Shaping an antibody to fit a LytTR family regulator

The target is a LytTR family transcriptional regulator from Dyella tabacisoli, or possibly one domain of it. The site is made mostly of beta strands, with some loops, and mixes charged and nonpolar side chains. The binder is an antibody Fv.

Target sequence: MCSQTPVALDQVDWLETQSNYLALHIGDATFLICQIIKAFETQLDPRQFARVHRRAMVSLYNIQDLKPRINGDAELRLRTGQVVRVSRSY

Starting design: VH: EVQLVESGGSVVQPGRALRLSCAASGITFSDYYMYWVRQAPGKGLEWLGVIDSDGSNTYYADSVKGRFTISRDNSKNTLYLQMNSLRIEDTAVYYCAKDGEDGFPPGFAMDVWGQGTTVTVSS VL: QSVLTQPRSVSGSPGQSVTISCTGTSSDVGLLLYVSWYQQHPGKAPKFMIYDVSNRASGVPDRFSGSKSGNTASLIISGLQAEDEADYYCSSKARTNTAVFGGGTQLTVL

Predicted complex (target, then binder):
Amino acid sequence: MCSQTPVALDQVDWLETQSNYLALHIGDATFLICQIIKAFETQLDPRQFARVHRRAMVSLYNIQDLKPRINGDAELRLRTGQVVRVSRSY
Amino acid sequence: EVQLVESGGSVVQPGRALRLSCAASGITFSDYYMYWVRQAPGKGLEWLGVIDSDGSNTYYADSVKGRFTISRDNSKNTLYLQMNSLRIEDTAVYYCAKDGEDGFPPGFAMDVWGQGTTVTVSS
Amino acid sequence: QSVLTQPRSVSGSPGQSVTISCTGTSSDVGLLLYVSWYQQHPGKAPKFMIYDVSNRASGVPDRFSGSKSGNTASLIISGLQAEDEADYYCSSKARTNTAVFGGGTQLTVL
């Protein structure tokens, strides 16, 4: 079920695909919106958000560190402690 | 073929410490998050914790936080579980498990498991 | 008692279908992110069956399927066979970088 919930995008730490929804993560809270990630990406400021995986985007302001992996991927740790994989293609 | 083999389980008294090992083969061990899971006799599975691929970050279930420490030695393809201040309720079979290759963001999918090592905490 | 609630037991006859539910009972798991299912025969390690709600692990027959609706994930086993008699566990992401298992369901094939 898709619902329009107002979400301040400057509060979003990261987002990921979840079945037919996008899950927007704000701290410990998660909000589901009816969007596909490719379309949603075009609506976001690329200075504030980056696509890091085919399934994920992160807020650049919320990155704590980046750790490369041997296979060429990387892992981002956000200020909340959340880890998000960065694929080589992104 | 990926294989995980746990060892180090024994019978110990409450309050003692014990270190478990998990030897991995058939993978590039340093690419993967690794898990510990336990199962008390006649009970269900209990997720204990996870360690990232280079060992920099670990995350624990509340039930063991502060008493158990997960570590790894990627040069030896070995995962460890250090268990301190053991209690009778820590009696269980302890499994190590590998994060699945399809997980995202770290997928919390345990795709390969060891056969387990038994820890008995008894007076 | 897990924050993921599964029925204690289910049963079915050979050839029938059964559904095993996994319901999130707290805000930590209510959205059921990254649901996986595991099969465990007595005396054996758990076997990886389903990941990311509905994807079958390699080698798992297509009579095993997974789905999610609201705060409930389901494992559906069609065409029951005697070898399916086992314990089944769901798991889900809980808090940041952690996971939990459901309490497990004993499937009996009559």

Every structure and outcome here is a computer prediction, not a laboratory measurement. Binder residues carry H: for the heavy chain or L: for the light chain, and residues without a prefix belong to the target. Numbering runs sequentially along each chain. Each step modifies the reference, meaning the best design so far.

Step 1. What does H:Y32R + L:L32S + L:Y34H do to predicted affinity?

Result: It lowers it. In CDR-L1, L:His34 keeps the tyrosine's hydrogen bond and packing with Glu16, position 32 has no lasting contact either way, and L:Leu33 gains packing against Glu16 and Ala23. In CDR-H1, H:Tyr32 only grazes Arg69, but H:Arg32 brings a like charge close to it. Repulsion may contribute, though this trio cannot isolate it.

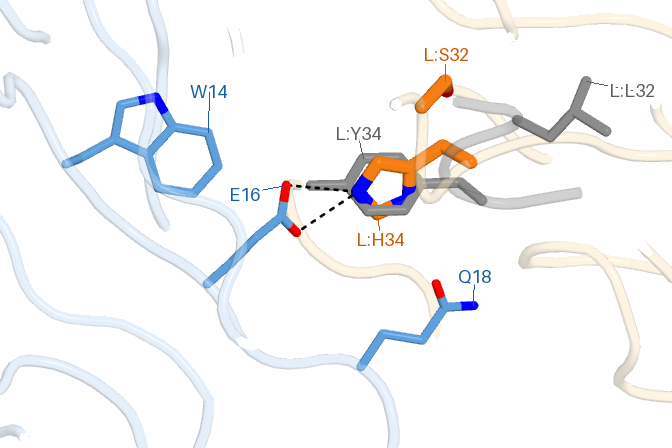
L:Y34H and L:L32S near Trp14, Glu16 and Gln18, with old side chains gray, new ones orange and target residues blue. Only one of the repeated predictions is pictured each time, with dashes for its possible hydrogen bonds; the text goes by what most predictions agree on, which may be fewer bonds.

Step 2. True or false: the H:S53Y + H:N57T + L:K93R variant and the reference are predicted to bind about equally?

Result: False; the variant is predicted to bind worse. The original residues make only glancing contacts: H:Ser53 with Glu75, H:Asn57 with Lys67 and Arg77, and L:Lys93 with Gln82. The variant cannot be placed reliably on the target, so contacts do not explain the loss.

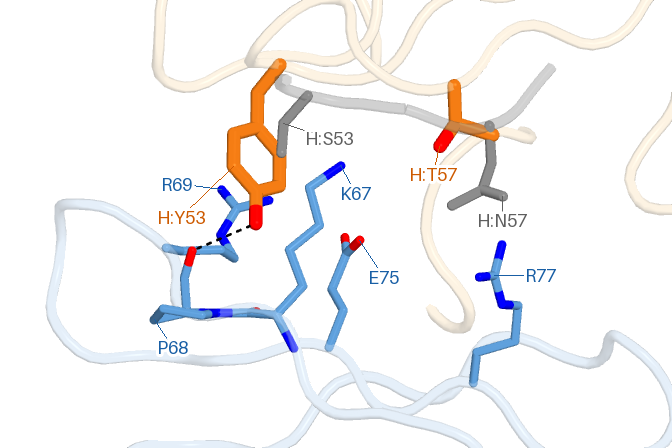
H:S53Y and H:N57T near Lys67, Arg69, Glu75 and Arg77.

Step 3. Is H:S53D + L:D52E + L:V53S likely to gain or lose affinity?

Result: It is predicted to lose a great deal, and its binding geometry is uncertain. An aspartate replacing H:Ser53 could repel nearby Glu75, while lengthening L:Asp52 in CDR-L2 could disturb its salt bridge with Arg55. L:Val53 has no regular contact to lose.

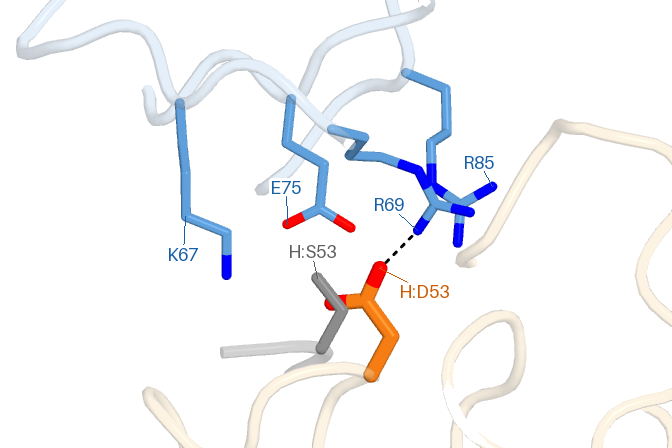
H:S53D near Lys67, Arg69, Glu75 and Arg85.

Step 4. After H:Y32W + H:S56W + L:L31Q, how well is the binder expected to bind?

Result: Probably about as well as before. H:Trp32 skims Arg69 as the tyrosine did, and H:Trp56 brushes Arg77 where the serine brushed Lys67. L:Gln31 keeps the leucine's packing on Thr30 and trades its Leu32 contact for a hydrogen bond to the Thr30 backbone. H:Asp99 and H:Glu101 also engage Arg85. With no net gain, the starting design remains the reference.

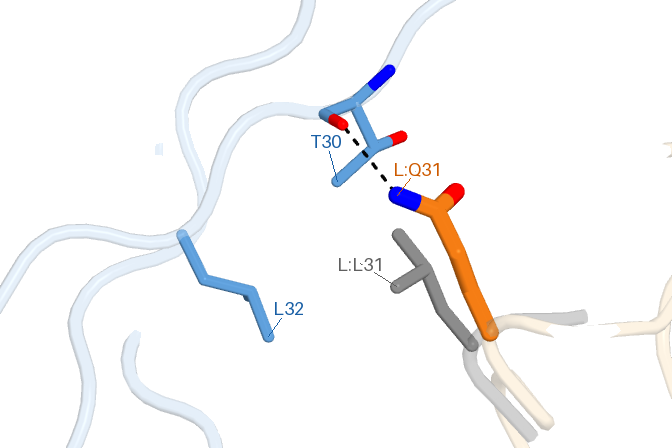
L:L31Q beside Thr30 and Leu32.

Step 5. Does H:S56R + H:G103K + L:D52S hurt predicted binding?

Result: Yes, severely, and no dependable pose emerges. H:Ser56 lies beside Lys67 and H:Gly103 beside Arg85, so both new positive charges may face their own kind. Serine also cannot make L:Asp52's salt bridge with Arg55. Any of these could matter.

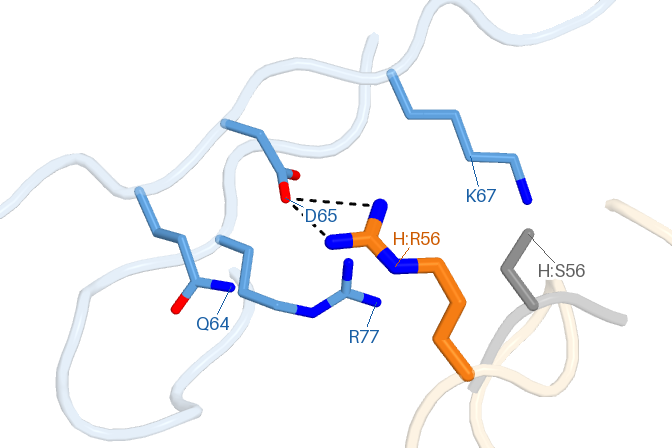
H:S56R near Asp65, Lys67 and Arg77.

Step 6. What does H:Y33W + L:L33R + L:Y34L do to predicted affinity?

Result: It lowers it sharply, leaving the placement unresolved. In the reference, H:Tyr33 rests on Glu75 and Val83, L:Leu33 rests on Gln18, and L:Tyr34 hydrogen-bonds to Glu16. A leucine side chain cannot supply that bond, but with all these positions altered together the cause stays open.

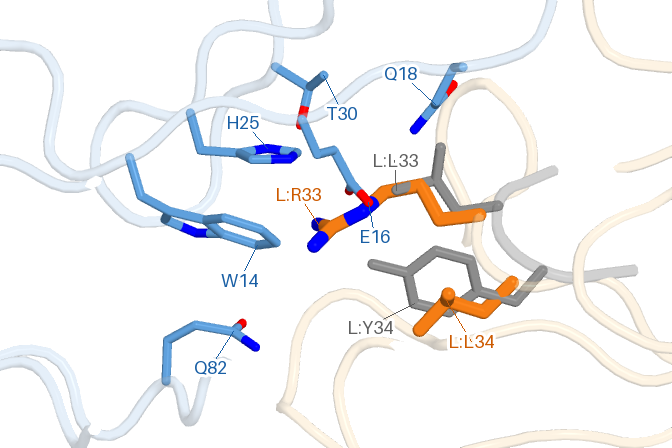
L:L33R and L:Y34L near Trp14, Glu16, Gln18 and His25.

Step 7. True or false: the H:P106L variant and the reference are predicted to bind about equally?

Result: False; the variant is predicted to bind far worse. H:Pro106 in CDR-H3 sits against Val83, and the leucine version finds no convincing pose. Both residues are nonpolar, so the proline probably offers something more, such as a compact fit or a ring that restrains the loop's backbone.

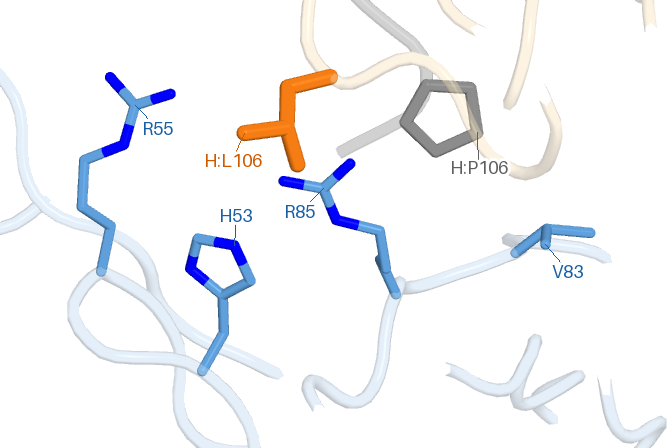
H:P106L near His53, Arg55, Val83 and Arg85.

Step 8. Is H:S30G + H:D52T + L:L33H likely to gain or lose affinity?

Result: A large loss is predicted, without a trustworthy pose. H:Ser30 has only a faint contact with Ile70, whereas H:Asp52 forms a salt bridge with Lys67 and L:Leu33 packs against Gln18. Removing the acid is a plausible cause, though the other substitutions may share the blame.

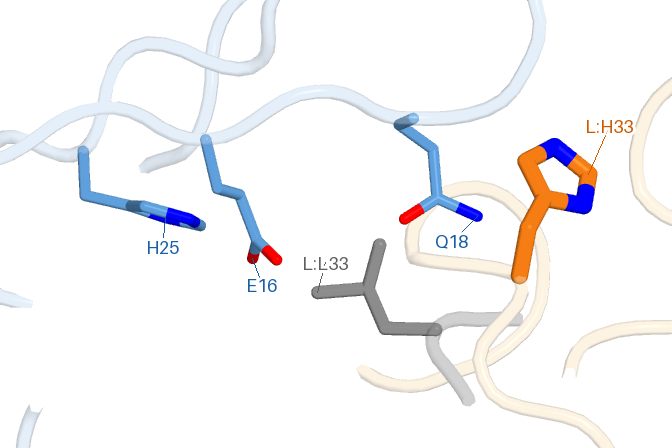
L:L33H near Glu16, Gln18 and His25, with the variant laid onto the earlier design's pose.

Step 9. After H:S53Y + H:G107R + L:N97H, how well is the binder expected to bind?

Result: Probably much less well than before. H:Ser53 lightly meets Glu75, L:Asn97 lightly meets Gly81 and Gln82, and H:Gly107 has no consistent target contact. The variant's position is too uncertain to reveal a cause, although replacing a glycine next to H:Pro106 might reshape CDR-H3.

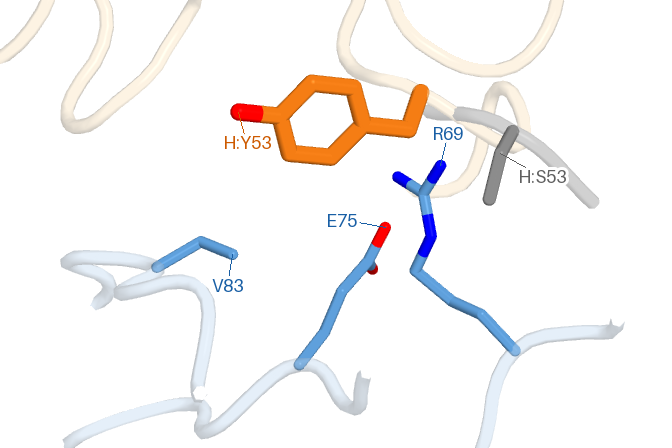
H:S53Y near Arg69, Glu75 and Val83.

Step 10. Does H:G103S hurt predicted binding?

Result: No, it helps. Where the glycine hardly reaches Arg85, H:Ser103 makes a backbone hydrogen bond to it. H:Asp99 gains a salt bridge with the same arginine, and H:Ser56 a hydrogen bond to Arg77. Serine is less flexible than glycine and may settle the loop in a useful shape. This variant becomes the reference.

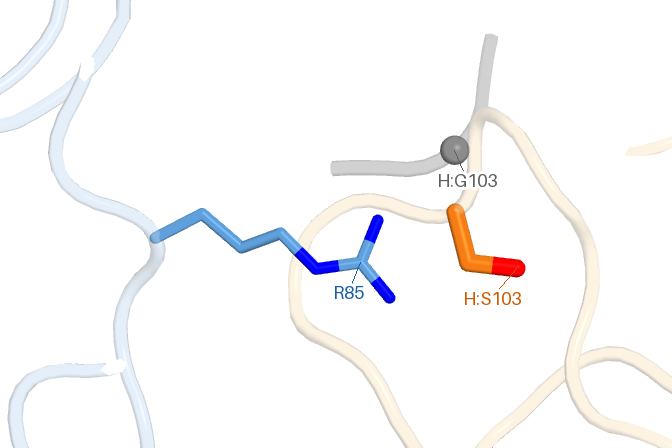
H:G103S beside Arg85.

Step 11. What does H:S53F + H:D99N + H:D102Y do to predicted affinity?

Result: It lowers it. In the new reference, H:Ser53 hydrogen-bonds to Lys67 and Glu75; phenylalanine merely packs against them and Arg69. H:Asn99 gives up the salt bridge with Arg85, and H:Tyr102 loses the aspartate's slight contact there. H:Tyr33 and H:Asp52 gain contacts, but H:Thr28 slips off Ile70 and Asn71. The lost polar pairings may outweigh the added packing.

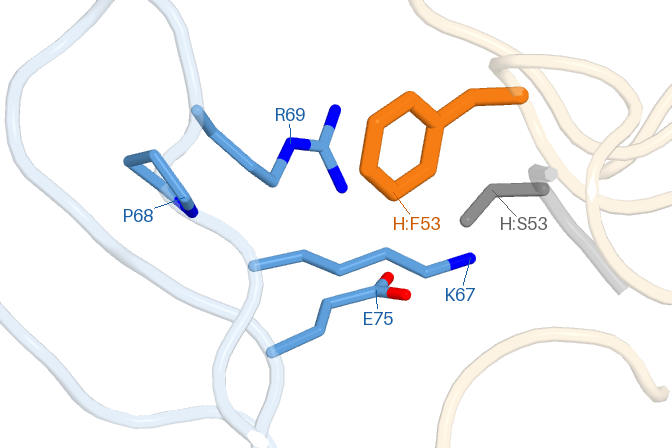
H:S53F near Lys67, Pro68, Arg69 and Glu75.

Step 12. True or false: the H:P106Y variant and the reference are predicted to bind about equally?

Result: False; the variant is predicted to bind far worse. The tyrosine keeps the proline's packing on Val83 and Arg85, reaches Glu75 and hydrogen-bonds to Arg69. Yet H:Asp52 and H:Ser56 let go of Arg77, and H:Thr28 loses its bond to Asn71. As with leucine, a larger residue lacking proline's constraint seems to unsettle the wider fit.

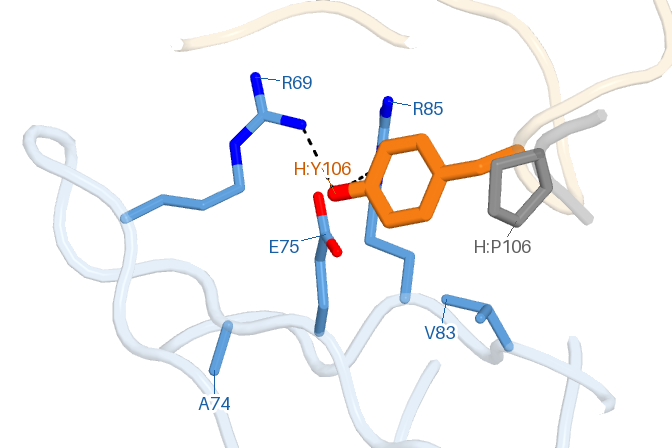
H:P106Y near Arg69, Glu75, Val83 and Arg85.

Step 13. Is H:Y33W + H:S53R + H:N57W likely to gain or lose affinity?

Result: It is predicted to gain. H:Trp33 keeps the tyrosine's Val83 contact and adds packing and a hydrogen bond with Glu75. H:Arg53 replaces the serine's bonds with a salt bridge to Glu75 and hydrogen bonds to the Lys67 and Pro68 backbone, despite the like charge of Arg69 nearby. H:Trp57 spreads across Asp65, Lys67, Glu75, Arg77 and Val83, where asparagine just grazed Arg77.

H:Thr28 and H:Asp31 lose contacts, but charge pairing and broad aromatic coverage plausibly compensate. H:Y33W also appeared in step 6, so its presence alone does not decide an outcome. All three substitutions enter the reference.

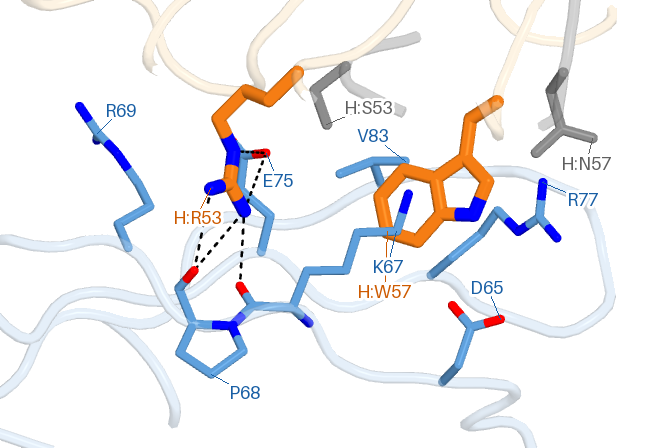
H:S53R and H:N57W near Asp65, Lys67, Pro68, Arg69, Glu75, Arg77 and Val83.

Step 14. After H:E101W + L:A57P + L:N97H, how well is the binder expected to bind?

Result: Probably better than before. H:Glu101 scarcely meets Arg85, whereas H:Trp101 packs against Arg69 and Asn71 and makes backbone hydrogen bonds with Arg69 and Arg85. In CDR-L3, L:His97 exchanges the asparagine's bond to the Gly81 backbone for packing and hydrogen bonds with Gln82 and Val83. L:Thr96 gains a bond to Asp28, while light-chain position 57 stays out of contact.

The larger rings may fill space at the site's edges, though neither is tested alone and L:N97H was also part of step 9's loss. The whole set is carried forward.

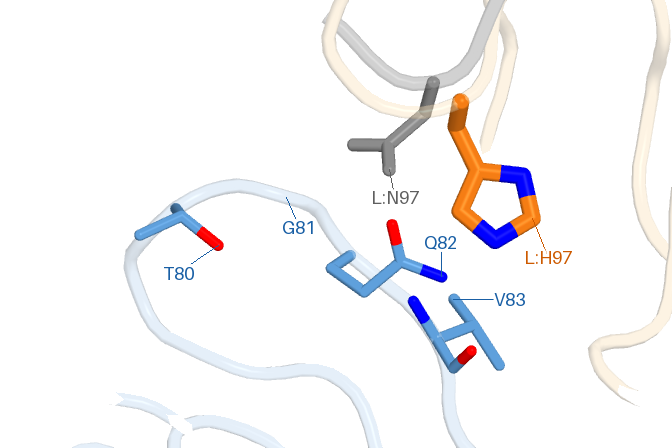
L:N97H near Thr80, Gly81, Gln82 and Val83.

Step 15. Does H:D54Q + H:S56W + H:W57V hurt predicted binding?

Result: Yes, badly, and the pose becomes unreliable. All three CDR-H2 residues engage Lys67 in the reference: H:Asp54 by a salt bridge, H:Ser56 by a hydrogen bond and H:Trp57 by packing. Glutamine lacks the charge and valine the broad surface. These are the likelier culprits, since H:S56W was tolerated in step 4, albeit among different neighbors.

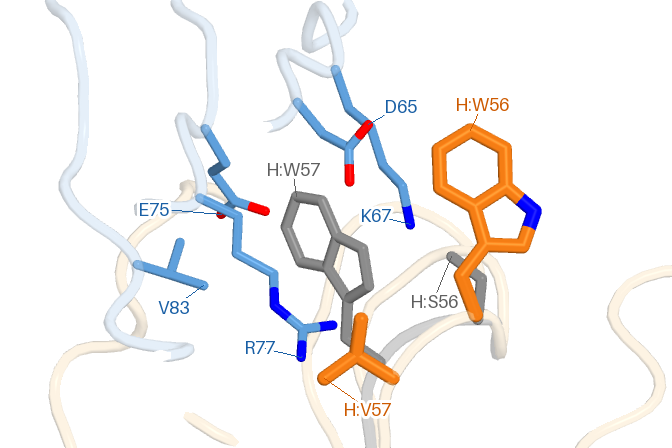
H:W57V and H:S56W near Lys67, Glu75, Arg77 and Val83, with the variant laid onto the earlier design's pose.

The best design is the one from step 14, carrying H:Y33W + H:S53R + H:N57W + H:E101W + H:G103S + L:A57P + L:N97H. It is predicted to bind far better than the start, with a confidently modelled interface.

Final design: VH: EVQLVESGGSVVQPGRALRLSCAASGITFSDYWMYWVRQAPGKGLEWLGVIDRDGSWTYYADSVKGRFTISRDNSKNTLYLQMNSLRIEDTAVYYCAKDGWDSFPPGFAMDVWGQGTTVTVSS VL: QSVLTQPRSVSGSPGQSVTISCTGTSSDVGLLLYVSWYQQHPGKAPKFMIYDVSNRPSGVPDRFSGSKSGNTASLIISGLQAEDEADYYCSSKARTHTAVFGGGTQLTVL

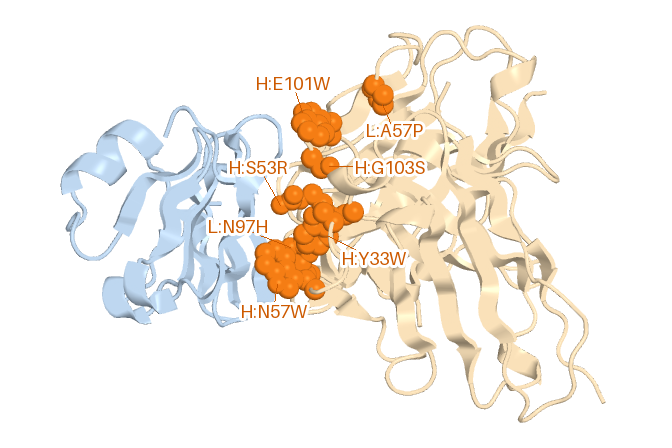
The whole final complex, with the target pale blue, the binder pale orange and side chains that differ from the start as orange spheres.

What does this target want? The predictions favor matched charges: acids at H:52 and H:54 for Lys67, an acid at L:52 for Arg55, and arginine at H:53 for Glu75. They favor tryptophans at H:33 and H:57 over Glu75 and Val83, another at H:101 against Arg69, and histidine at L:97 beside Gln82, although these gains all come in combinations.

The clearest single-position preferences are in CDR-H3: serine over glycine at H:103, next to Arg85, and proline at H:106, on Val83. Between them, the untested H:Phe104 lies against Trp14, His53, Arg55, Ala56, Val84 and Arg85. CDR-L1 contributes leucine packing at L:31 and L:33 and a hydrogen-bond donor at L:34 for Glu16.

The predictions argue against replacing H:Pro106 with something larger and, more tentatively, against removing the paired acids, putting an acid or aromatic ring at H:53, or placing positive charge near the target's basic residues without an acidic partner. Extra contacts appear to help only when the rest of the interface can accommodate them.